Researcher: The target is an ArpU family transcriptional regulator, possibly just one domain: MNDLGLLYSDDQVNAAITESQKILKSYRQLKVLKKIKFPNIKSPTFSDMPRGGNGKVDSHLSAYINVISRIEQIERCVARCELLQSIILQHKYLDDTTYPQWKLAEMSGYSVRRYNDYLNSALLQFASAYRVL

The starting nanobody, numbered sequentially along its chain: DVQLVESGGGLVQPGGSLRLSCAASGDISRFAILGWYRQAPGKQRELVATIFPSGRTIYADSVKGRFTISRDNAKNTVYLQMNSLRPEDTAVYYCNARRYGLFGPDEDYWGQGTLVTVSS

Modeller: Every structure and binding effect here is a computational prediction, not a measurement.

Researcher: Would F52Y+G104W hurt how this binder sticks to the target?

Modeller: Yes, it's predicted to hurt. Phe52 in CDR2 rests against the target's Ile65, Ile68, Ser69 and Glu72, while Gly104 in CDR3 makes no consistent contact. The mutant cannot be placed reliably, and either the added hydroxyl or the bulky tryptophan could be responsible.

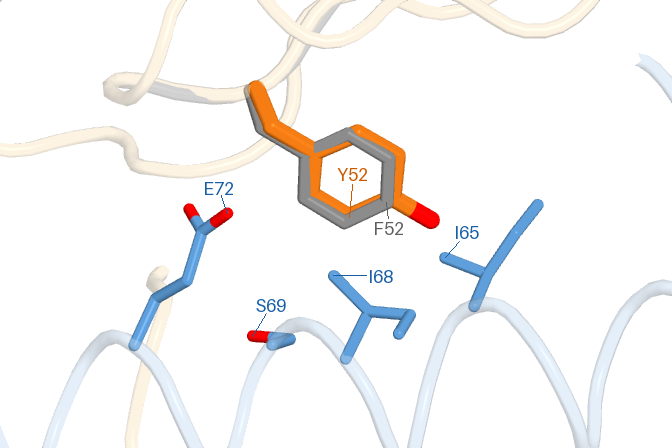
F52Y overlaid on the earlier pose near Ile65, Ile68, Ser69 and Glu72, with the old side chain gray, the new one orange and target residues blue. These views use one predicted model apiece and draw its polar contacts as dashes; the description keeps to bonds found in a majority of the models.

Researcher: If L102D were made, would binding suffer?

Modeller: Yes, modelled binding would suffer. Leu102 in CDR3 touches the target's Ile23 and Tyr130, and its backbone hydrogen-bonds to Tyr130. Aspartate leaves the pose uncertain, probably because a charge suits this hydrophobic patch poorly.

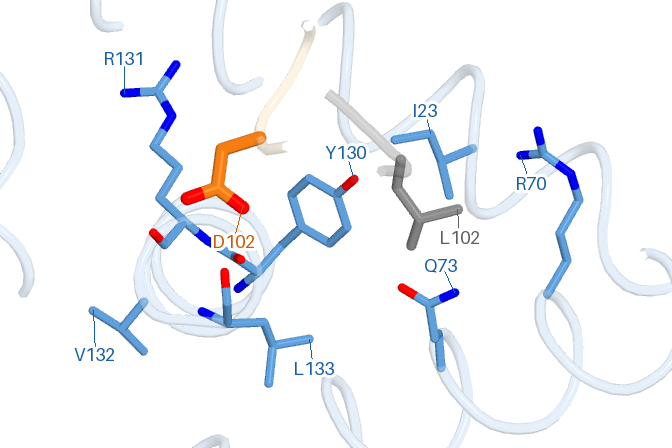
L102D overlaid on the earlier pose near Ile23 and Tyr130.

Researcher: Predict the consequence of Y100D for target engagement.

Modeller: Probably weaker engagement. Tyr100 in CDR3 lies against the target's Asn66 and Ser69, and the mutant has no dependable pose. Trading a broad ring for a short, charged group may be too disruptive.

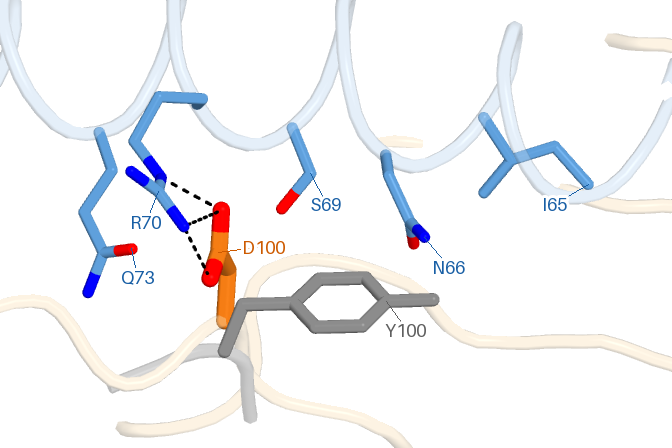
Y100D near Asn66 and Ser69.

Researcher: Does R56L+R99W cost us anything?

Modeller: Yes, predicted binding drops. Arg56 in CDR2 forms a salt bridge with the target's Glu72 and touches Ile68, though it sits near positively charged Lys34. Arg99 in CDR3 hydrogen-bonds to the target's Leu133 backbone. Neither replacement side chain can reproduce those polar links, and no clear pose emerges.

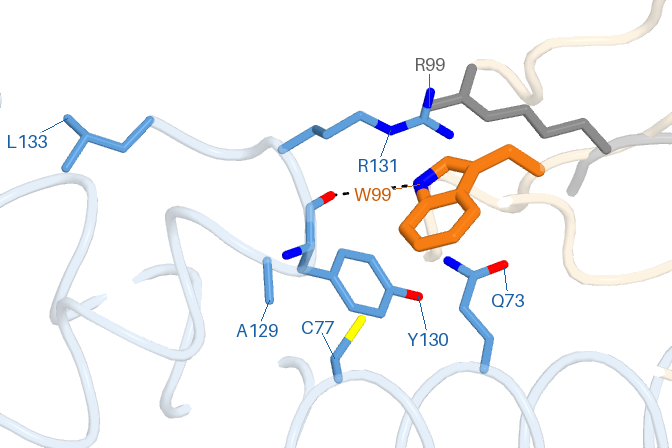
R99W near Tyr130 and Leu133.

Researcher: Would L102V hurt binding?

Modeller: No, likely no real effect, so we keep leucine. Valine retains contact with the target's Tyr130 but loses Ile23 and the backbone hydrogen bond, while the binder's Phe103 leaves target Glu19. Staying hydrophobic seems enough to hold the position.

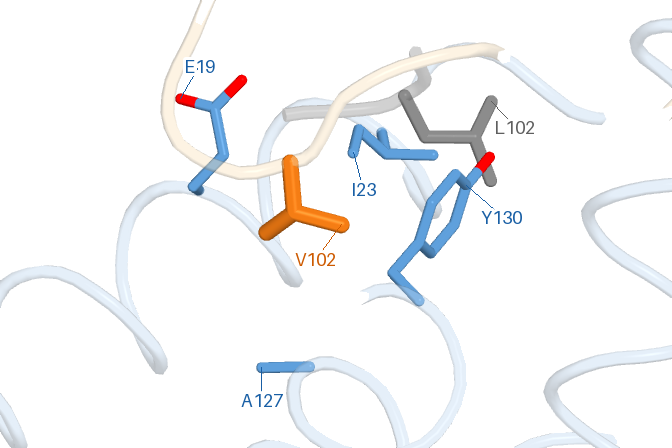
L102V near Ile23 and Tyr130, with the old binder overlaid on the new pose.

Researcher: With F52L+Y100N, would binding suffer?

Modeller: No, it's predicted to hold steady, and neither change is kept. Leu52 retains only the target's Ile68, but Asn100 hydrogen-bonds to Gln73 and touches Tyr130. Those gains may offset the lost packing, and the ring at 100 appears dispensable in this pairing.

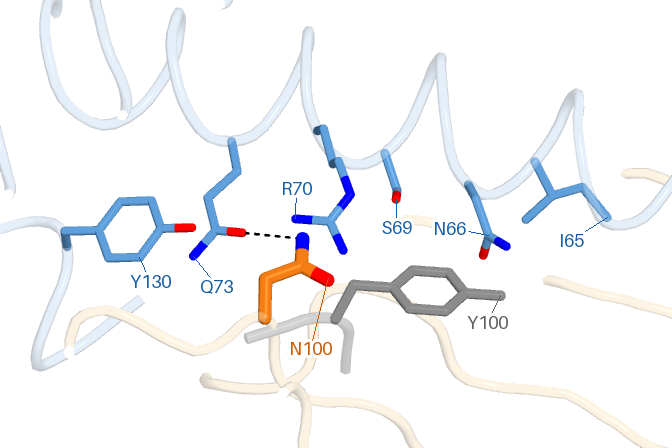
Y100N near Gln73 and Tyr130.

Researcher: Predict the consequence of S54K.

Modeller: Probably weaker engagement. Ser54 in CDR2 hydrogen-bonds to the target's Glu72. Lysine could in principle pair with that acid, yet the pose becomes unreliable, suggesting the site needs a short partner.

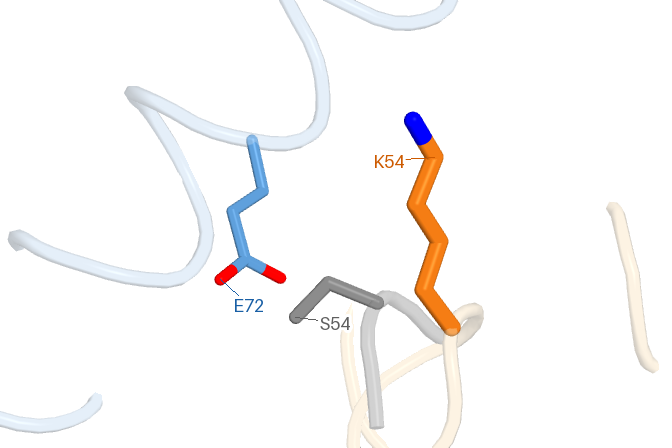
S54K near Glu72.

Researcher: Does F52Y+F103R cost us anything?

Modeller: Yes, binding is expected to fall, with no trustworthy pose. Phe103 in CDR3 covers the target's Glu19, Ile23, Ala127 and Tyr130. Arginine may suit that largely nonpolar surface badly, but the tyrosine could also be responsible.

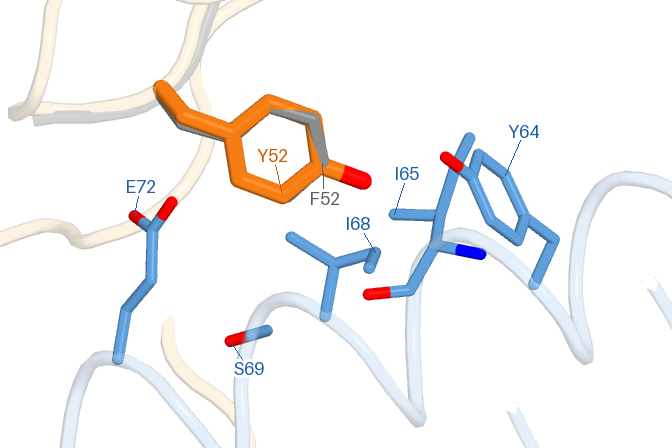
F52Y overlaid on the earlier pose near Ile65, Ile68 and Glu72.

Researcher: Would F52V+Y100Q hurt?

Modeller: Yes, it's predicted to hurt. Both rings facing the target helix around Ser69 are removed, and the placement becomes doubtful. Leucine with asparagine was tolerated, so exact side-chain length or shape may matter.

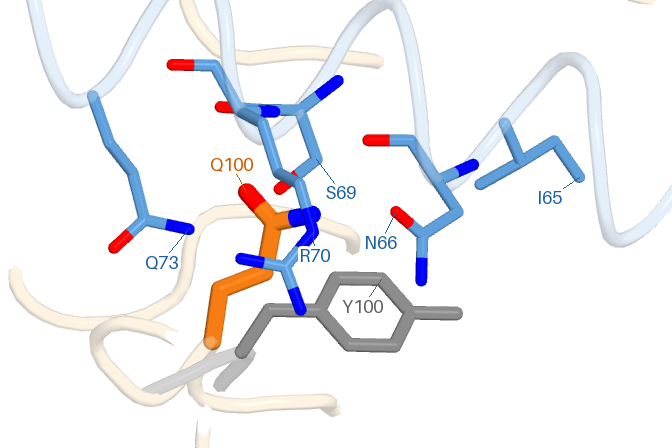
Y100Q overlaid on the earlier pose near Asn66 and Ser69.

Researcher: If we made F52Y+L102R, would binding suffer?

Modeller: Yes, modelled binding would suffer, again without a clear pose. Arginine introduces charge where leucine met the target's Ile23 and Tyr130, which plausibly hurts. Tyr52 never appears alone, so its share is unknown.

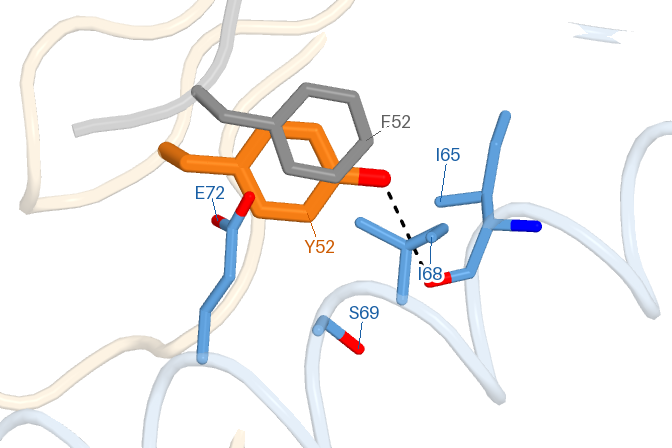
F52Y near Ile65, Ile68, Ser69 and Glu72.

Researcher: Predict the consequence of G101L.

Modeller: Probably much stronger engagement, and this becomes the working design. Like the glycine, Leu101 only grazes the target's Tyr130, so its own contacts don't explain the gain. Elsewhere, the binder's Arg30 gains packing and a hydrogen bond to the backbone of target Val132, and Arg56 bonds to target Tyr64, although Leu102 leaves Ile23. Replacing flexible glycine may steady CDR3 in a useful shape.

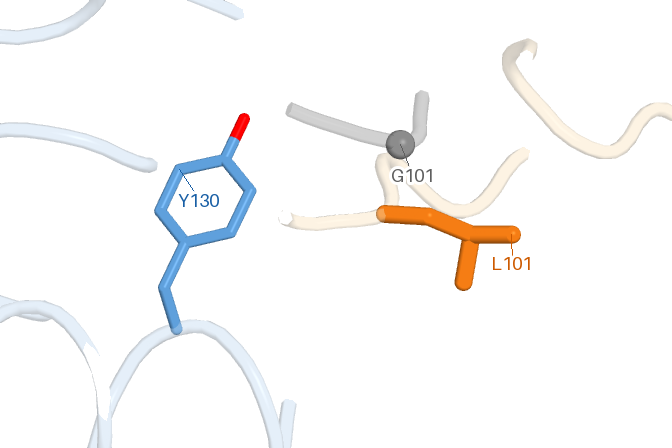
G101L near Tyr130.

Researcher: Does S54K cost us anything in this background?

Modeller: Yes, predicted binding falls sharply. The hydrogen bond to the target's Glu72 disappears, and lysine merely brushes Arg76, a like charge. In CDR1, Ser29 loses its backbone bond to that arginine, and Arg30 loses packing against target Val132 and Leu133.

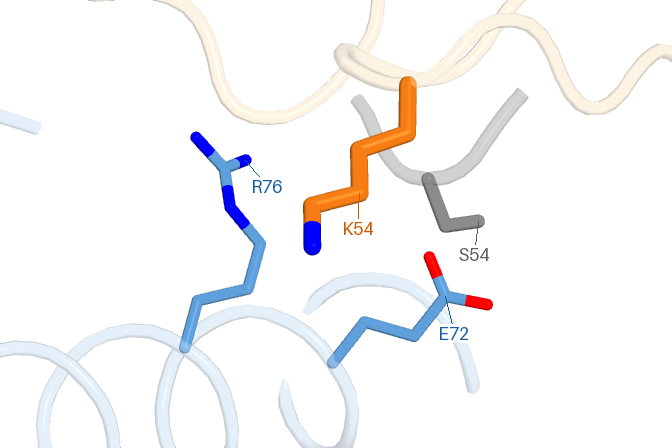
S54K near Glu72 and Arg76.

Researcher: Would R30L hurt?

Modeller: No, likely no real effect, and arginine stays. Leucine gives up the hydrogen bond to the target's Val132 and only skims Arg76, Val132 and Leu133. Arg30's contacts therefore seem an unlikely explanation for the gain from G101L.

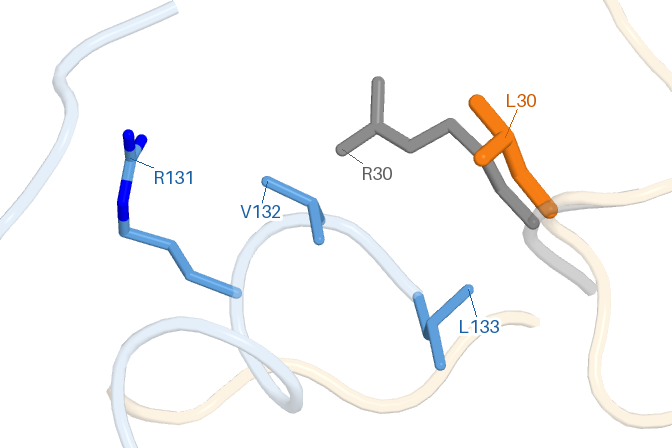
R30L near Val132 and Leu133.

Researcher: If R56Y+I58L were made, would binding suffer?

Modeller: Yes, modelled binding would suffer greatly. Tyr56 loses arginine's hydrogen bond to the target's Tyr64 and its contact with Ile68. Leu58, also in CDR2, meets target Pro44 and Tyr64 just as isoleucine did. That points toward position 56, without isolating it.

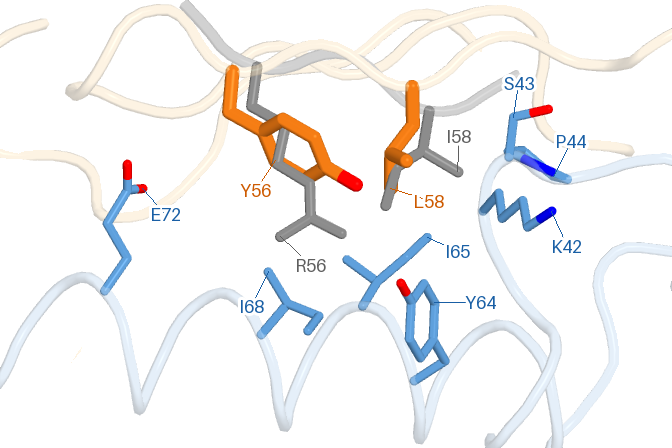
R56Y+I58L near Pro44, Tyr64 and Ile68.

Researcher: Predict the consequence of S54P+L102G.

Modeller: Probably much weaker engagement, with no reliable pose. Proline removes the hydroxyl that bonds to the target's Glu72. Glycine removes the side chain now resting on target Ala16, Glu19, Ala127 and Tyr130. Either loss could matter.

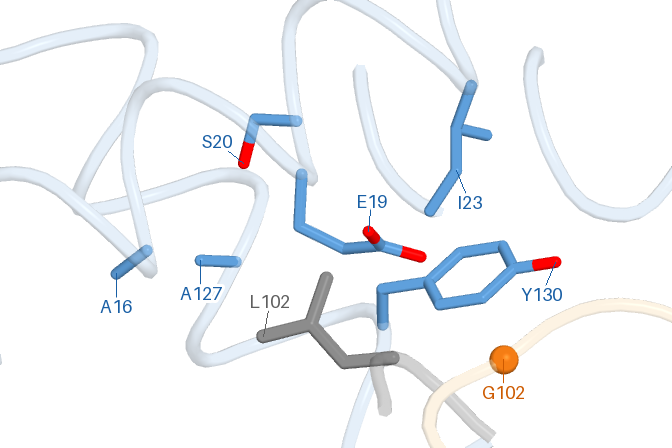
L102G near Ala16, Glu19, Ala127 and Tyr130.

Researcher: Does F52L+I58V cost us anything?

Modeller: No, it gains predicted binding and becomes the working design. Leu52 keeps phenylalanine's contacts with the target's Ile68, Ser69 and Glu72. Val58 shifts from target Pro44 and Tyr64 to Leu61 and Ile65, and the binder's Ser54 adds a backbone hydrogen bond to Glu72. The smaller pair may seat CDR2 better against the helix.

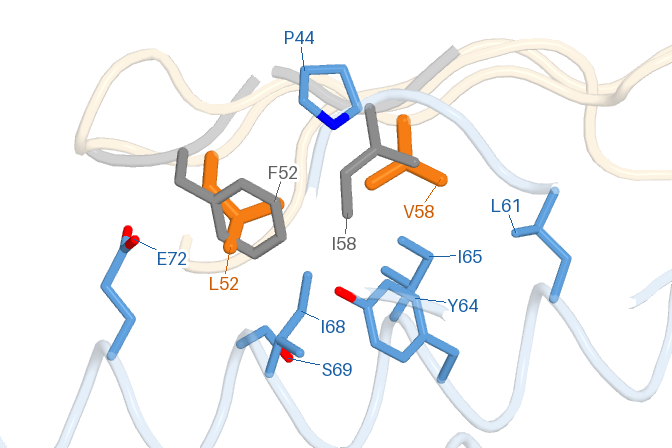
F52L+I58V near Leu61, Ile65, Ile68 and Glu72.

Researcher: Would L102F+D106T hurt?

Modeller: No, it should help, according to the prediction, and both changes are kept. Phe102 retains the target's Ala16, Glu19, Ala127, Tyr130 and Arg131 while reaching Ser20 and Ile23. Thr106 in CDR3 gives up aspartate's salt bridge with target Arg70. The ring's wider coverage may outweigh that loss, though the two effects aren't separated.

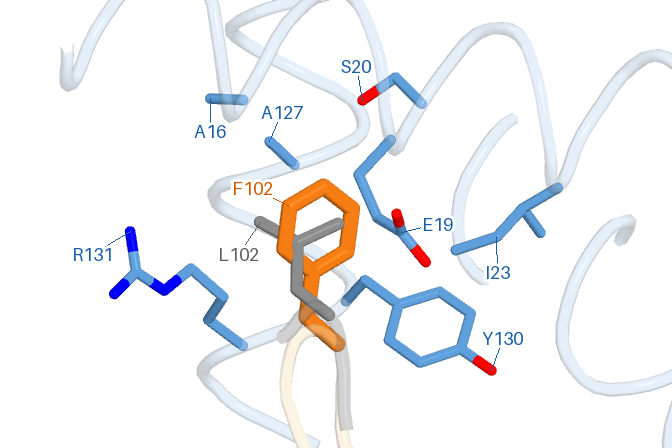
L102F near Ser20, Ile23, Ala127 and Tyr130.

Researcher: Which design is best overall?

Modeller: The one carrying F52L+I58V+G101L+L102F+D106T, with a confidently modelled interface and far better predicted binding than the start: DVQLVESGGGLVQPGGSLRLSCAASGDISRFAILGWYRQAPGKQRELVATILPSGRTVYADSVKGRFTISRDNAKNTVYLQMNSLRPEDTAVYYCNARRYLFFGPTEDYWGQGTLVTVSS

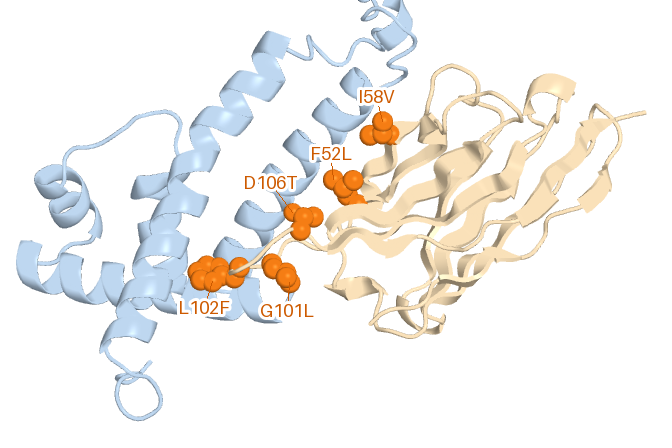
The final complex, with the target pale blue, the binder pale orange and side chains that differ from the start as orange spheres.

Researcher: What does this target want from a binder?

Modeller: The predictions favor covering two surfaces. Along the target helix spanning Leu61 to Arg76, they favor modest hydrophobic side chains, the binder's Leu52 and Val58, supported by Ile33, Leu47 and Thr50. Short, polar Ser54 bonds to the target's Glu72, and Tyr100 bonds to Ser69.

On the patch around the target's Glu19, Ile23, Ala127 and Tyr130, they favor hydrophobic bulk, supplied by Phe102 beside Phe103. Leucine at binder position 101 is strongly preferred to glycine, perhaps for loop shape, while position 30 looks more forgiving.

They disfavor lysine at 54 and aspartate at 100 or 102. Tyrosine at 52, arginine or glycine at 102, and replacing Arg56, Arg99 or Phe103 also warrant caution, though those changes fared poorly only in combination with others.